The target was a calcium-mediated lectin domain-containing protein from Rhodobium.

Target sequence: MASKTILLQSIPKNWYMAWNINTQAAFNICVTLKDDSKTYVDNQCNASQSFMPPLSTGYQQVVGSNMQLQITIASSDTIKTVLQPYSVPSDTGAIIGQGYNLLLEDSNDDDYNDLYASIIAWKASG

Starting minibinder sequence: SSDDDDEEDEDQEQFQQLMQQLVQLQQQLFQLVRERAGVDADQAQALMKAAAKLAKTDDEARDLYDQVANTMRQLFEIAKRMVRRAS

In silico complex, binder last:
Amino acid sequence: MASKTILLQSIPKNWYMAWNINTQAAFNICVTLKDDSKTYVDNQCNASQSFMPPLSTGYQQVVGSNMQLQITIASSDTIKTVLQPYSVPSDTGAIIGQGYNLLLEDSNDDDYNDLYASIIAWKASG
Amino acid sequence: SSDDDDEEDEDQEQFQQLMQQLVQLQQQLFQLVRERAGVDADQAQALMKAAAKLAKTDDEARDLYDQVANTMRQLFEIAKRMVRRAS
């Protein structure tokens, strides 16, 4: 069993967060997305090699601080991830969006296609 | 110096635009599912499963579902480009 917690520290309280999580794996992948106050994705699992439907997708206002994504794969010894942060500036240079793109692999084949997550929070509802 | 950053800036702008598009398309799709499949669920996972079922027999639902799927695949392609660039 392997688990990994990914800190999404740039996601501000009270902003409006969208997330999309797809998996393409024959083994079971379980995901939790939560902050200090609310759970947005509560240990949802998928074991399908089909890209669609996603493991989870949604849009909600952020209630707490310290957003994190937890990933558990019972059948694996390790989890490899690449995390890419994003910022969205306004015309005046103020940051109006904060996001992350995540790729994951549980094994040594390095194609990073077992799980994909896109997360972004905007200052204003869209 | 700004020329070297153009690919990252374009990916970031495309990423945020596709996420906005995804939210809008999902809201349209979920409304259609509630109206035509009679599913009254708050959880997006239940609505997305019902959408996939409705898309088998409803052309409008299929069009929205395909647009959602295509949007998600484009987001994945951006993620792969960023991994390759960072390697």
């Amino acid at each position: 069993m392997a688990s990994k917690t990914i800190l999404l520290q740039s996601i501000p309280k009270n902003w409006y967060m969208a997330w999309n999580i797809n998996t393409q794996a024959a083994f079971n992948i379980c995901v939790t997305l939560k902050d200090d106050s609310k759970t947005y994705v509560d240990n949802q699992c998928n074991a399908s090699q089909s890209f669609m439907p996603p493991l989870s997708t949604g849009y909600q206002q952020v209630v707490g601080s310290n957003m994190q994504l937890q990933i558990t794969i019972a059948s694996s010894d390790t989890i490899k991830t690449v995390l890419q942060p994003y910022s969205v500036p306004s015309d005046t240079g103020a940051i109006i969006g904060q996001g992350y793109n995540l790729l994951l692999e549980d094994s040594n084949d390095d194609d990073y296609n077992d799980l994909y997550a896109s997360i972004i929070a905007w200052k204003a509802s869209g | 110096s700004s020329d070297d950053d153009d690919e990252e800036d374009e990916d970031q702008e495309q990423f945020q635009q596709l996420m906005q598009q995804l939210v809008q398309l999902q809201q349209q799709l979920f409304q259609l599912v509630r109206e035509r499949a009679g599913v009254d669920a708050d959880q997006a996972q239940a609505l997305m499963k019902a959408a996939a079922k409705l898309a088998k027999t409803d052309d409008e639902a299929r069009d929205l579902y395909d647009q959602v799927a295509n949007t998600m695949r484009q987001l994945f392609e951006i993620a792969k480009r960023m991994v390759r660039r960072a390697s």

All structures and binding outcomes below are computational predictions, and none was measured.

The first variant made the changes Q16L/V23H/M72F in the starting design, which served as the template, the best design so far. In binder helix 1, Q16 touched target V88 and hydrogen-bonded to W122, while V23 lay against target Y59. In helix 3, M72 reached target N20, F51, M52, P54 and T57. Predicted affinity fell sharply. L16 met target Y86 and V88 but not W122, H23 found no lasting partner, and F72 lost target P54 and T57. The rigid rings may have fitted less well than the side chains they replaced, though no change was tested separately.

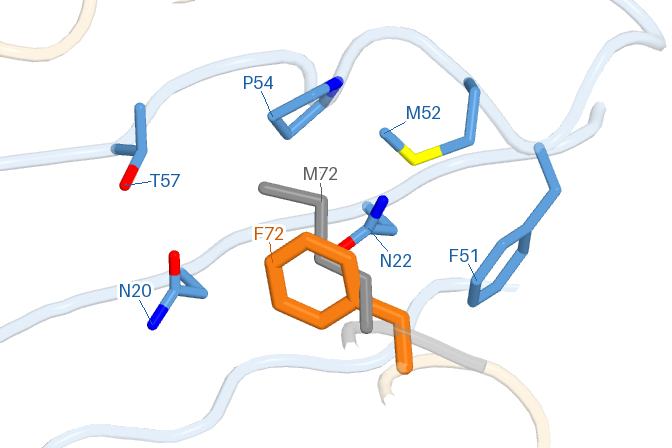
M72F is shown near target N20, F51, M52, P54 and T57, with the old side chain gray, the new one orange and target residues blue. Throughout, dashed lines are the polar contacts of just the one model drawn; a bond that most other predictions lack is treated as absent in the text.

Q12R altered a helix 1 glutamine that rested on target Y86. Predicted affinity rose, and the variant became the template. R12 kept that contact, and binder Q45 gained a hydrogen bond to the backbone of target C45. Arginine's long side chain and flat, charged tip may lie more favorably against a tyrosine ring.

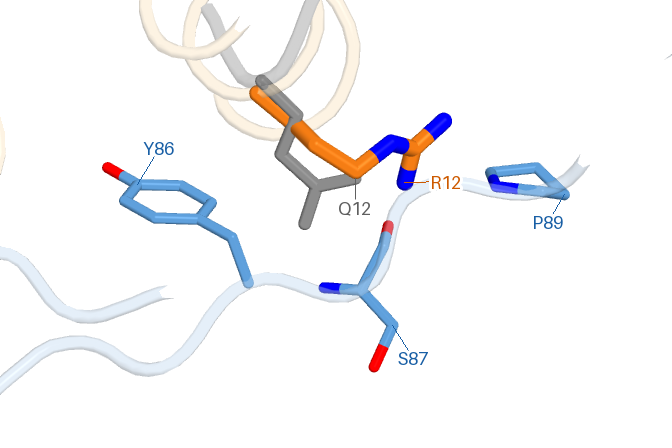
Q12R is shown with target Y86, S87 and P89.

E13R reversed the charge of the neighboring binder residue, which had no persistent contact with the target. Predicted affinity was lower, and the template stayed. R13 found no partner either, and binder F15 lost target I120. Direct contacts at position 13 did not explain the result.

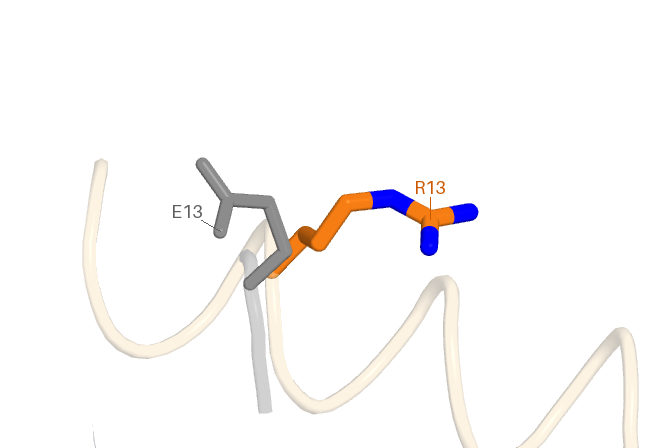
E13R is shown, with no target residue near enough to be drawn.

F15Q/Q26E changed two helix 1 residues. F15 lay against target Y86, N101, S118 and I120, and Q26 touched and hydrogen-bonded to target T57. The modelled interface improved, so both changes were carried forward. Q15 kept target Y86 and formed hydrogen bonds to N101 and Y116, while E26 behaved as the glutamine had. An amide can pair with polar groups that a phenyl ring only covers, which may have helped, but the gain belonged to the two changes together.

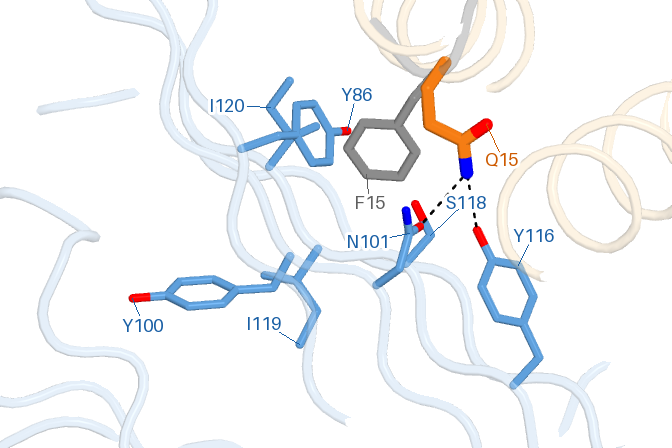
F15Q is shown with target Y86, N101, Y116, S118 and I120.

In M19Y/Y65D, the helix 1 methionine had been nestled among target A18, W19, S118, I120 and W122, and the helix 3 tyrosine had touched target M52. Predicted affinity dropped steeply, and the variant was discarded. The binder could not be placed reliably, so its new contacts were unknown. Tyrosine may have been too bulky for the methionine's site, or aspartate a poor neighbor for a nonpolar side chain.

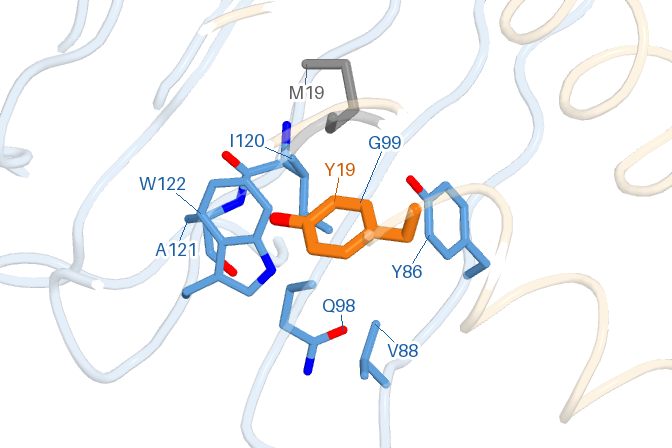
M19Y is shown near target Y86, V88, I120 and W122, with the variant laid onto the earlier design's pose.

Q16P/M72I/F76S replaced the binder glutamine beside target V88 and W122, the methionine against target N20, F51, M52 and P54, and a helix 3 phenylalanine among target F51, L103, N113 and Y116. The modelled interface deteriorated, leaving the template in place. P16 touched the same residues without the hydrogen bond, I72 traded target P54 for Y116, and S76 retained only target Y116. Serine probably left a largely hydrophobic patch uncovered, and proline may have strained helix 1.

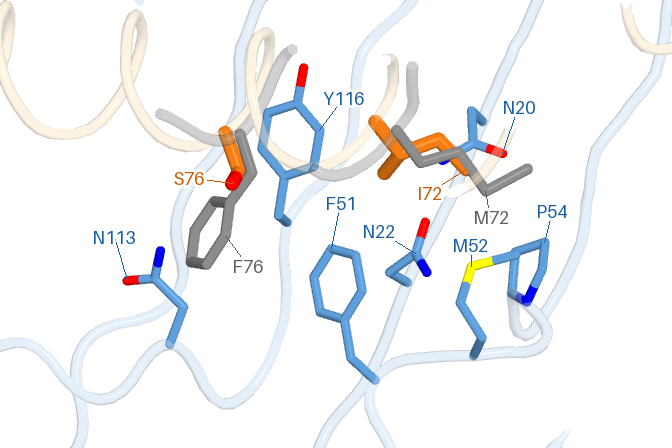
M72I and F76S are shown with target N20, F51, M52, P54, N113 and Y116.

V23T/Q45F/L75V altered one residue in each binder helix. V23 touched target Y59, and Q45 met target Q44 and hydrogen-bonded to the L55 backbone. L75 lay against target Y116 and bonded to it through its own backbone. Predicted affinity was much lower, and the changes were dropped. T23 still reached target Y59, but F45 only grazed its neighbors and V75 lost target Y116. A phenyl ring cannot replace the amide's hydrogen bond, and valine was probably too short to do the work of leucine.

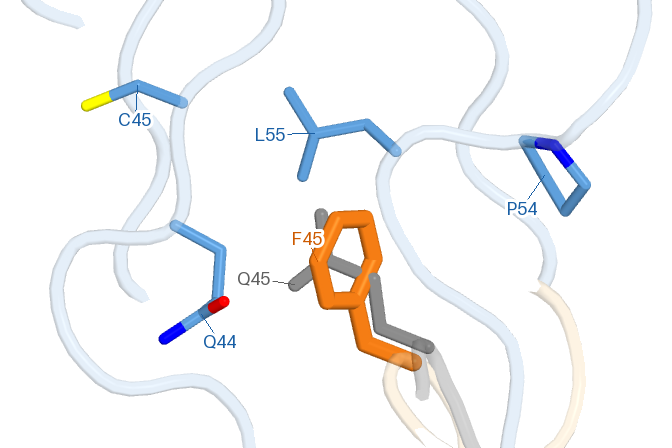
Q45F is shown with target Q44, C45, P54 and L55.

V23L/A69S enlarged the binder valine at target Y59 and added a hydroxyl to the helix 3 alanine at target M52. Predicted affinity decreased greatly, and the template was kept. Both new residues held their partners, yet binder R12 lost target Y86, and binder Q15 and Q16 lost hydrogen bonds to target Y116 and W122. Extra bulk at either position may have shifted helix 1, though the local contacts did not explain so large a fall.

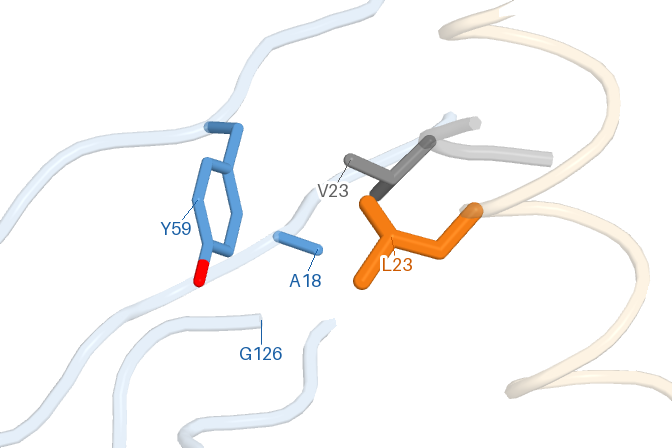
V23L is shown with target A18, Y59 and G126.

Next came Q16L/Q20K/M48F. Binder Q16 touched target V88 and hydrogen-bonded to W122, binder Q20 also rested on target W122, and M48 in helix 2 met target P53 and P54. Predicted affinity increased, and all three changes entered the template. L16 settled among target V88, I96, I120 and W122, K20 stayed on the tryptophan, and F48 extended its reach to target M52 and T57. Fuller coverage of two nonpolar patches was the likely benefit. Q16L had also appeared in the first variant without reaching as far, so its fit seemed to depend on the rest of the binder.

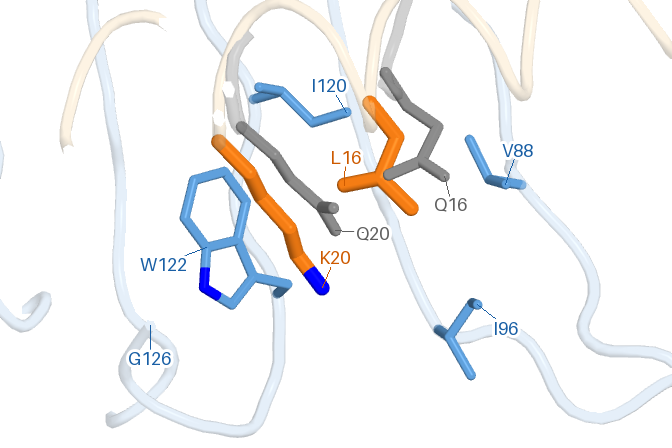
Q16L and Q20K are shown with target V88, I96, I120 and W122.

Q27D shortened and charged a helix 1 residue that only brushed target Y59. Predicted affinity was essentially unchanged, and the change was not kept. D27 made no lasting contact, suggesting that this position at the rim contributed little.

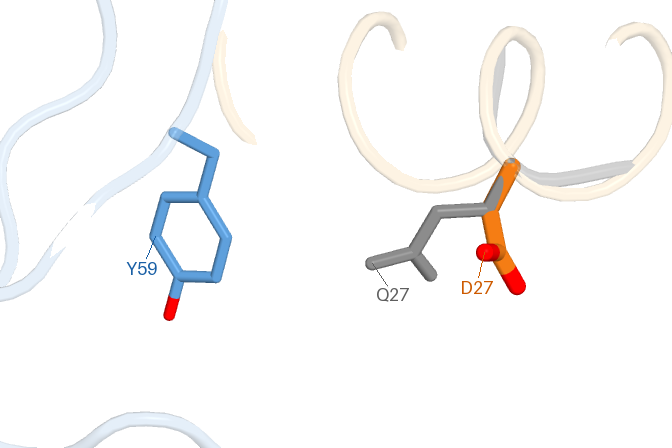
Q27D is shown with target Y59.

Q24S/L75Y changed a helix 1 glutamine that grazed target G126 and the binder leucine against target Y116. Predicted affinity fell, so the template stood. S24 had no regular partner. Y75 hydrogen-bonded to target Y86 and S118 but left Y116, while binder Q15 lost its bond to target Y116 and binder L22 and M72 lost target N20. The larger ring probably disturbed the surrounding fit by more than its new bonds repaid.

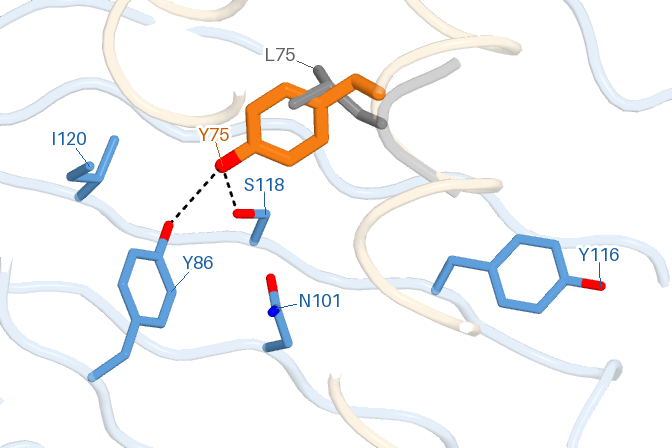
L75Y is shown with target Y86, N101, Y116, S118 and I120.

In Q15L/E26Y/F76Y, binder Q15 had hydrogen-bonded to target N101 and Y116, E26 had bonded to target T57, and F76 had lain among target F51, L103, N113 and Y116. Predicted affinity held about level, and the template was retained. L15 touched only target Y86, Y26 lay along target T57 and bonded to the G58 backbone, and Y76 kept its partners except target N113. Gains and losses may have cancelled, but the hydrogen bonds of Q15 did not appear indispensable.

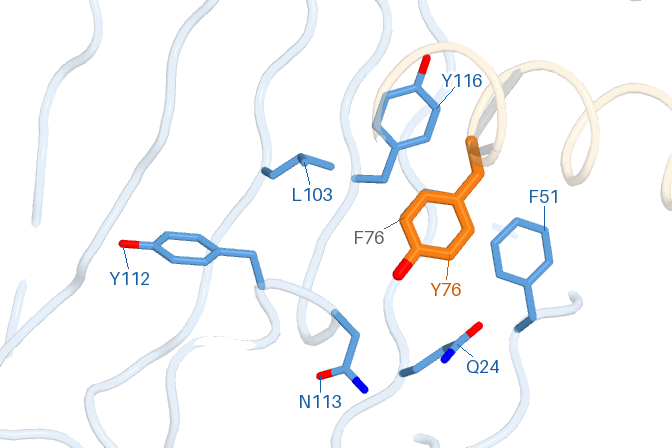
F76Y is shown with target F51, L103, N113 and Y116.

F76W alone enlarged the binder ring that sat among target F51, L103, N113 and Y116. The modelled interface was about as good as before, and phenylalanine stayed. W76 added target N22, Q24 and L115 but gave up L103, and binder L75 lost its hold on target Y116. The site seemed to accept a larger aromatic group by exchanging some contacts for others.

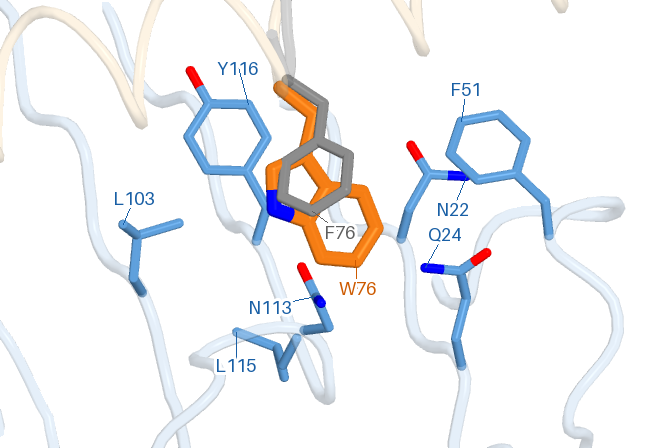
F76W is shown with target N22, Q24, F51, L103, N113, L115 and Y116.

F48Y/L75F modified the binder ring over target M52, P53, P54 and T57, along with the leucine at target Y116. Predicted affinity decreased, and neither change was adopted. Y48 kept the same partners, whereas F75 moved to target S118 and I120. Binder Q15 again lost its bond to target Y116, and binder L22 lost target N20. The resemblance to the L75Y variant pointed to position 75 as the likelier cause.

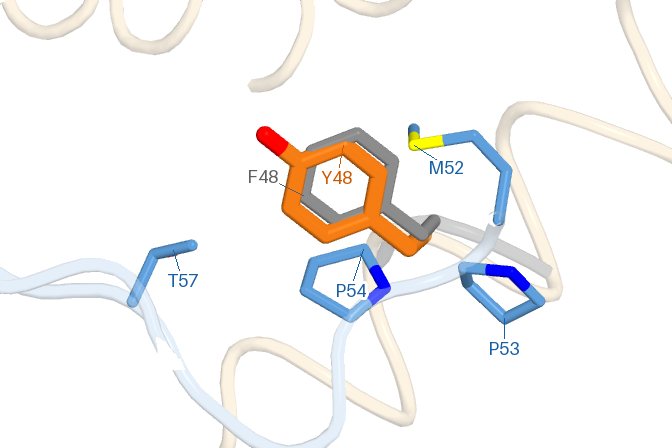
F48Y is shown with target M52, P53, P54 and T57.

Q24E put a negative charge on the binder residue that lightly touched target G126. Predicted affinity hardly moved, and the template remained. E24 made no sustained contact, as might be expected at a peripheral position with little to lose.

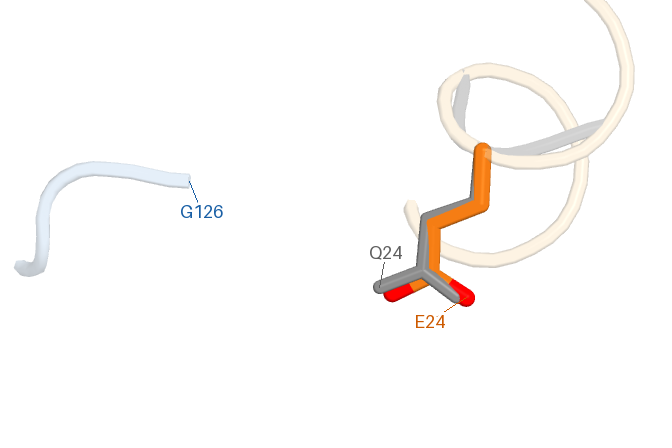
Q24E is shown with target G126.

L75F was then made by itself, replacing the binder leucine that contacted target Y116 and bonded to it through the backbone. The modelled interface deteriorated, and leucine was kept. F75 again turned to target S118 and I120, binder Q15 switched its hydrogen bond from target Y116 to Y86, and binder L22 and M72 lost target N20. This change was therefore unfavorable on its own, probably because a ring could not occupy the leucine's space without displacing its neighbors.

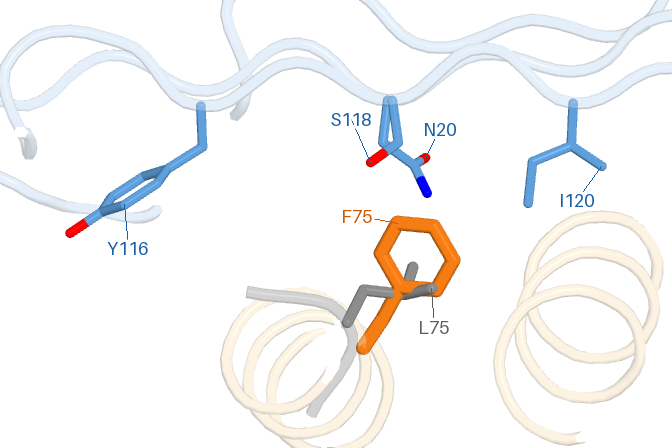
L75F is shown with target N20, Y116, S118 and I120.

E13M/Q15F/F48Y involved a binder glutamate that skimmed target V88, the glutamine bonded to target N101 and Y116, and the phenylalanine over target M52, P53, P54 and T57. Predicted affinity was lower than the template's, and the variant was set aside. M13 made firmer contact with target V88, F15 touched target Y86 and N101 without hydrogen bonds, and Y48 lost target T57. The result fitted a preference for glutamine over phenylalanine at position 15, although any of the changes could have contributed.

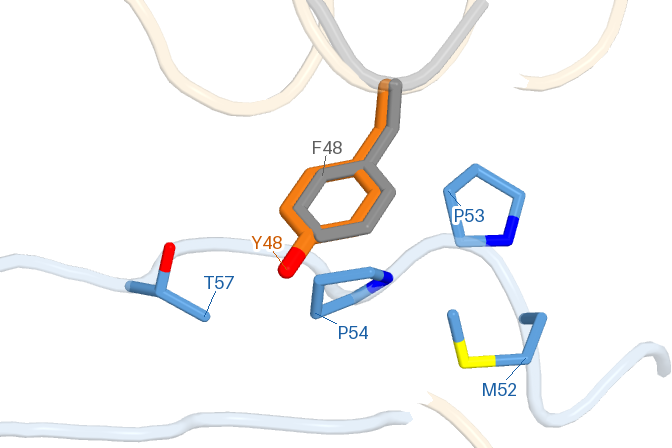
F48Y is shown in this variant with target M52, P53, P54 and T57.

E26N/Q43S/F76Y altered the binder glutamate bonded to target T57, a binder loop glutamine that grazed target Q44, and the ring among target F51, L103, N113 and Y116. Predicted affinity was similar, so the template carried on. N26 preserved the hydrogen bond, S43 remained marginal, and Y76 again lost only target N113. A neutral amide apparently served at position 26, suggesting that the negative charge was not required.

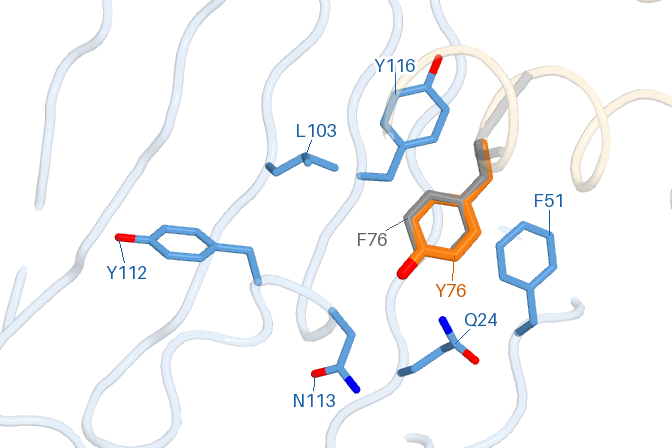
F76Y is shown in this variant with target F51, L103, N113 and Y116.

L16Q/E26Q/A79L restored two starting glutamines and enlarged a helix 3 alanine. Binder L16 had lain among target V88, I96, I120 and W122, E26 had bonded to target T57, and A79 had touched target N101 and Y116. Predicted affinity fell by a wide margin, and the variant was rejected. Q16 retained only target V88, Q26 kept the glutamate's contacts, and L79 exchanged target Y116 for S118. Binder R12, Q15 and M19 also lost interactions. Poorer hydrophobic coverage at position 16 and crowding at 79 were both plausible causes.

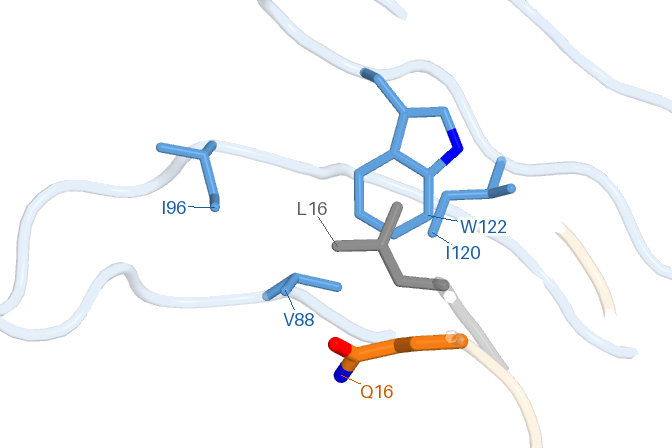
L16Q is shown with target V88, I96, I120 and W122.

The best design overall was the template carrying Q12R/F15Q/Q16L/Q20K/Q26E/M48F. Its predicted affinity was far higher than that of the starting design, and its interface was modelled with confidence.

Final minibinder sequence: SSDDDDEEDEDREQQLQLMKQLVQLEQQLFQLVRERAGVDADQAQALFKAAAKLAKTDDEARDLYDQVANTMRQLFEIAKRMVRRAS

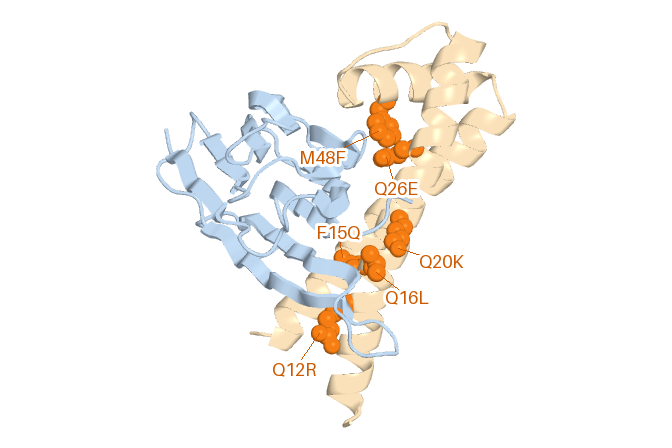
The final complex is shown with the target pale blue, the binder pale orange and the side chains that differ from the start as orange spheres.

For this target, the predictions favored closely fitted hydrophobic side chains supported by a few polar ones. In binder helix 1, that meant leucine at 16 against target V88, I96, I120 and W122, with methionine at 19 beside target A18, W19, S118 and I120. It also meant arginine at 12 by target Y86, the only gain traced to a single change, and glutamine at 15 rather than phenylalanine near target N101 and Y116. Valine at 23 suited target Y59, and every variant that replaced it had much lower predicted affinity, though always with other changes present. Position 26 accepted several side chains able to hydrogen-bond at or beside target T57.

In binder helices 2 and 3, the favored design placed glutamine at 45 against the target backbone at C45 and L55, and phenylalanine at 48 and methionine at 72 around target M52 and P54. Leucine at 75 lay against target Y116, next to an aromatic residue at 76, where phenylalanine, tyrosine and tryptophan fared similarly. Binder positions 24 and 27 appeared to matter little.

The predictions argued most directly against a ring at binder position 75 and arginine at 13. Evidence from combined changes also cautioned against tyrosine at 19, aspartate at 65, phenylalanine at 45, serine at 76, proline at 16 and larger replacements for the alanines at 69 and 79. Added bulk was best tolerated where it left the neighboring fit intact, especially around target N20 and Y116.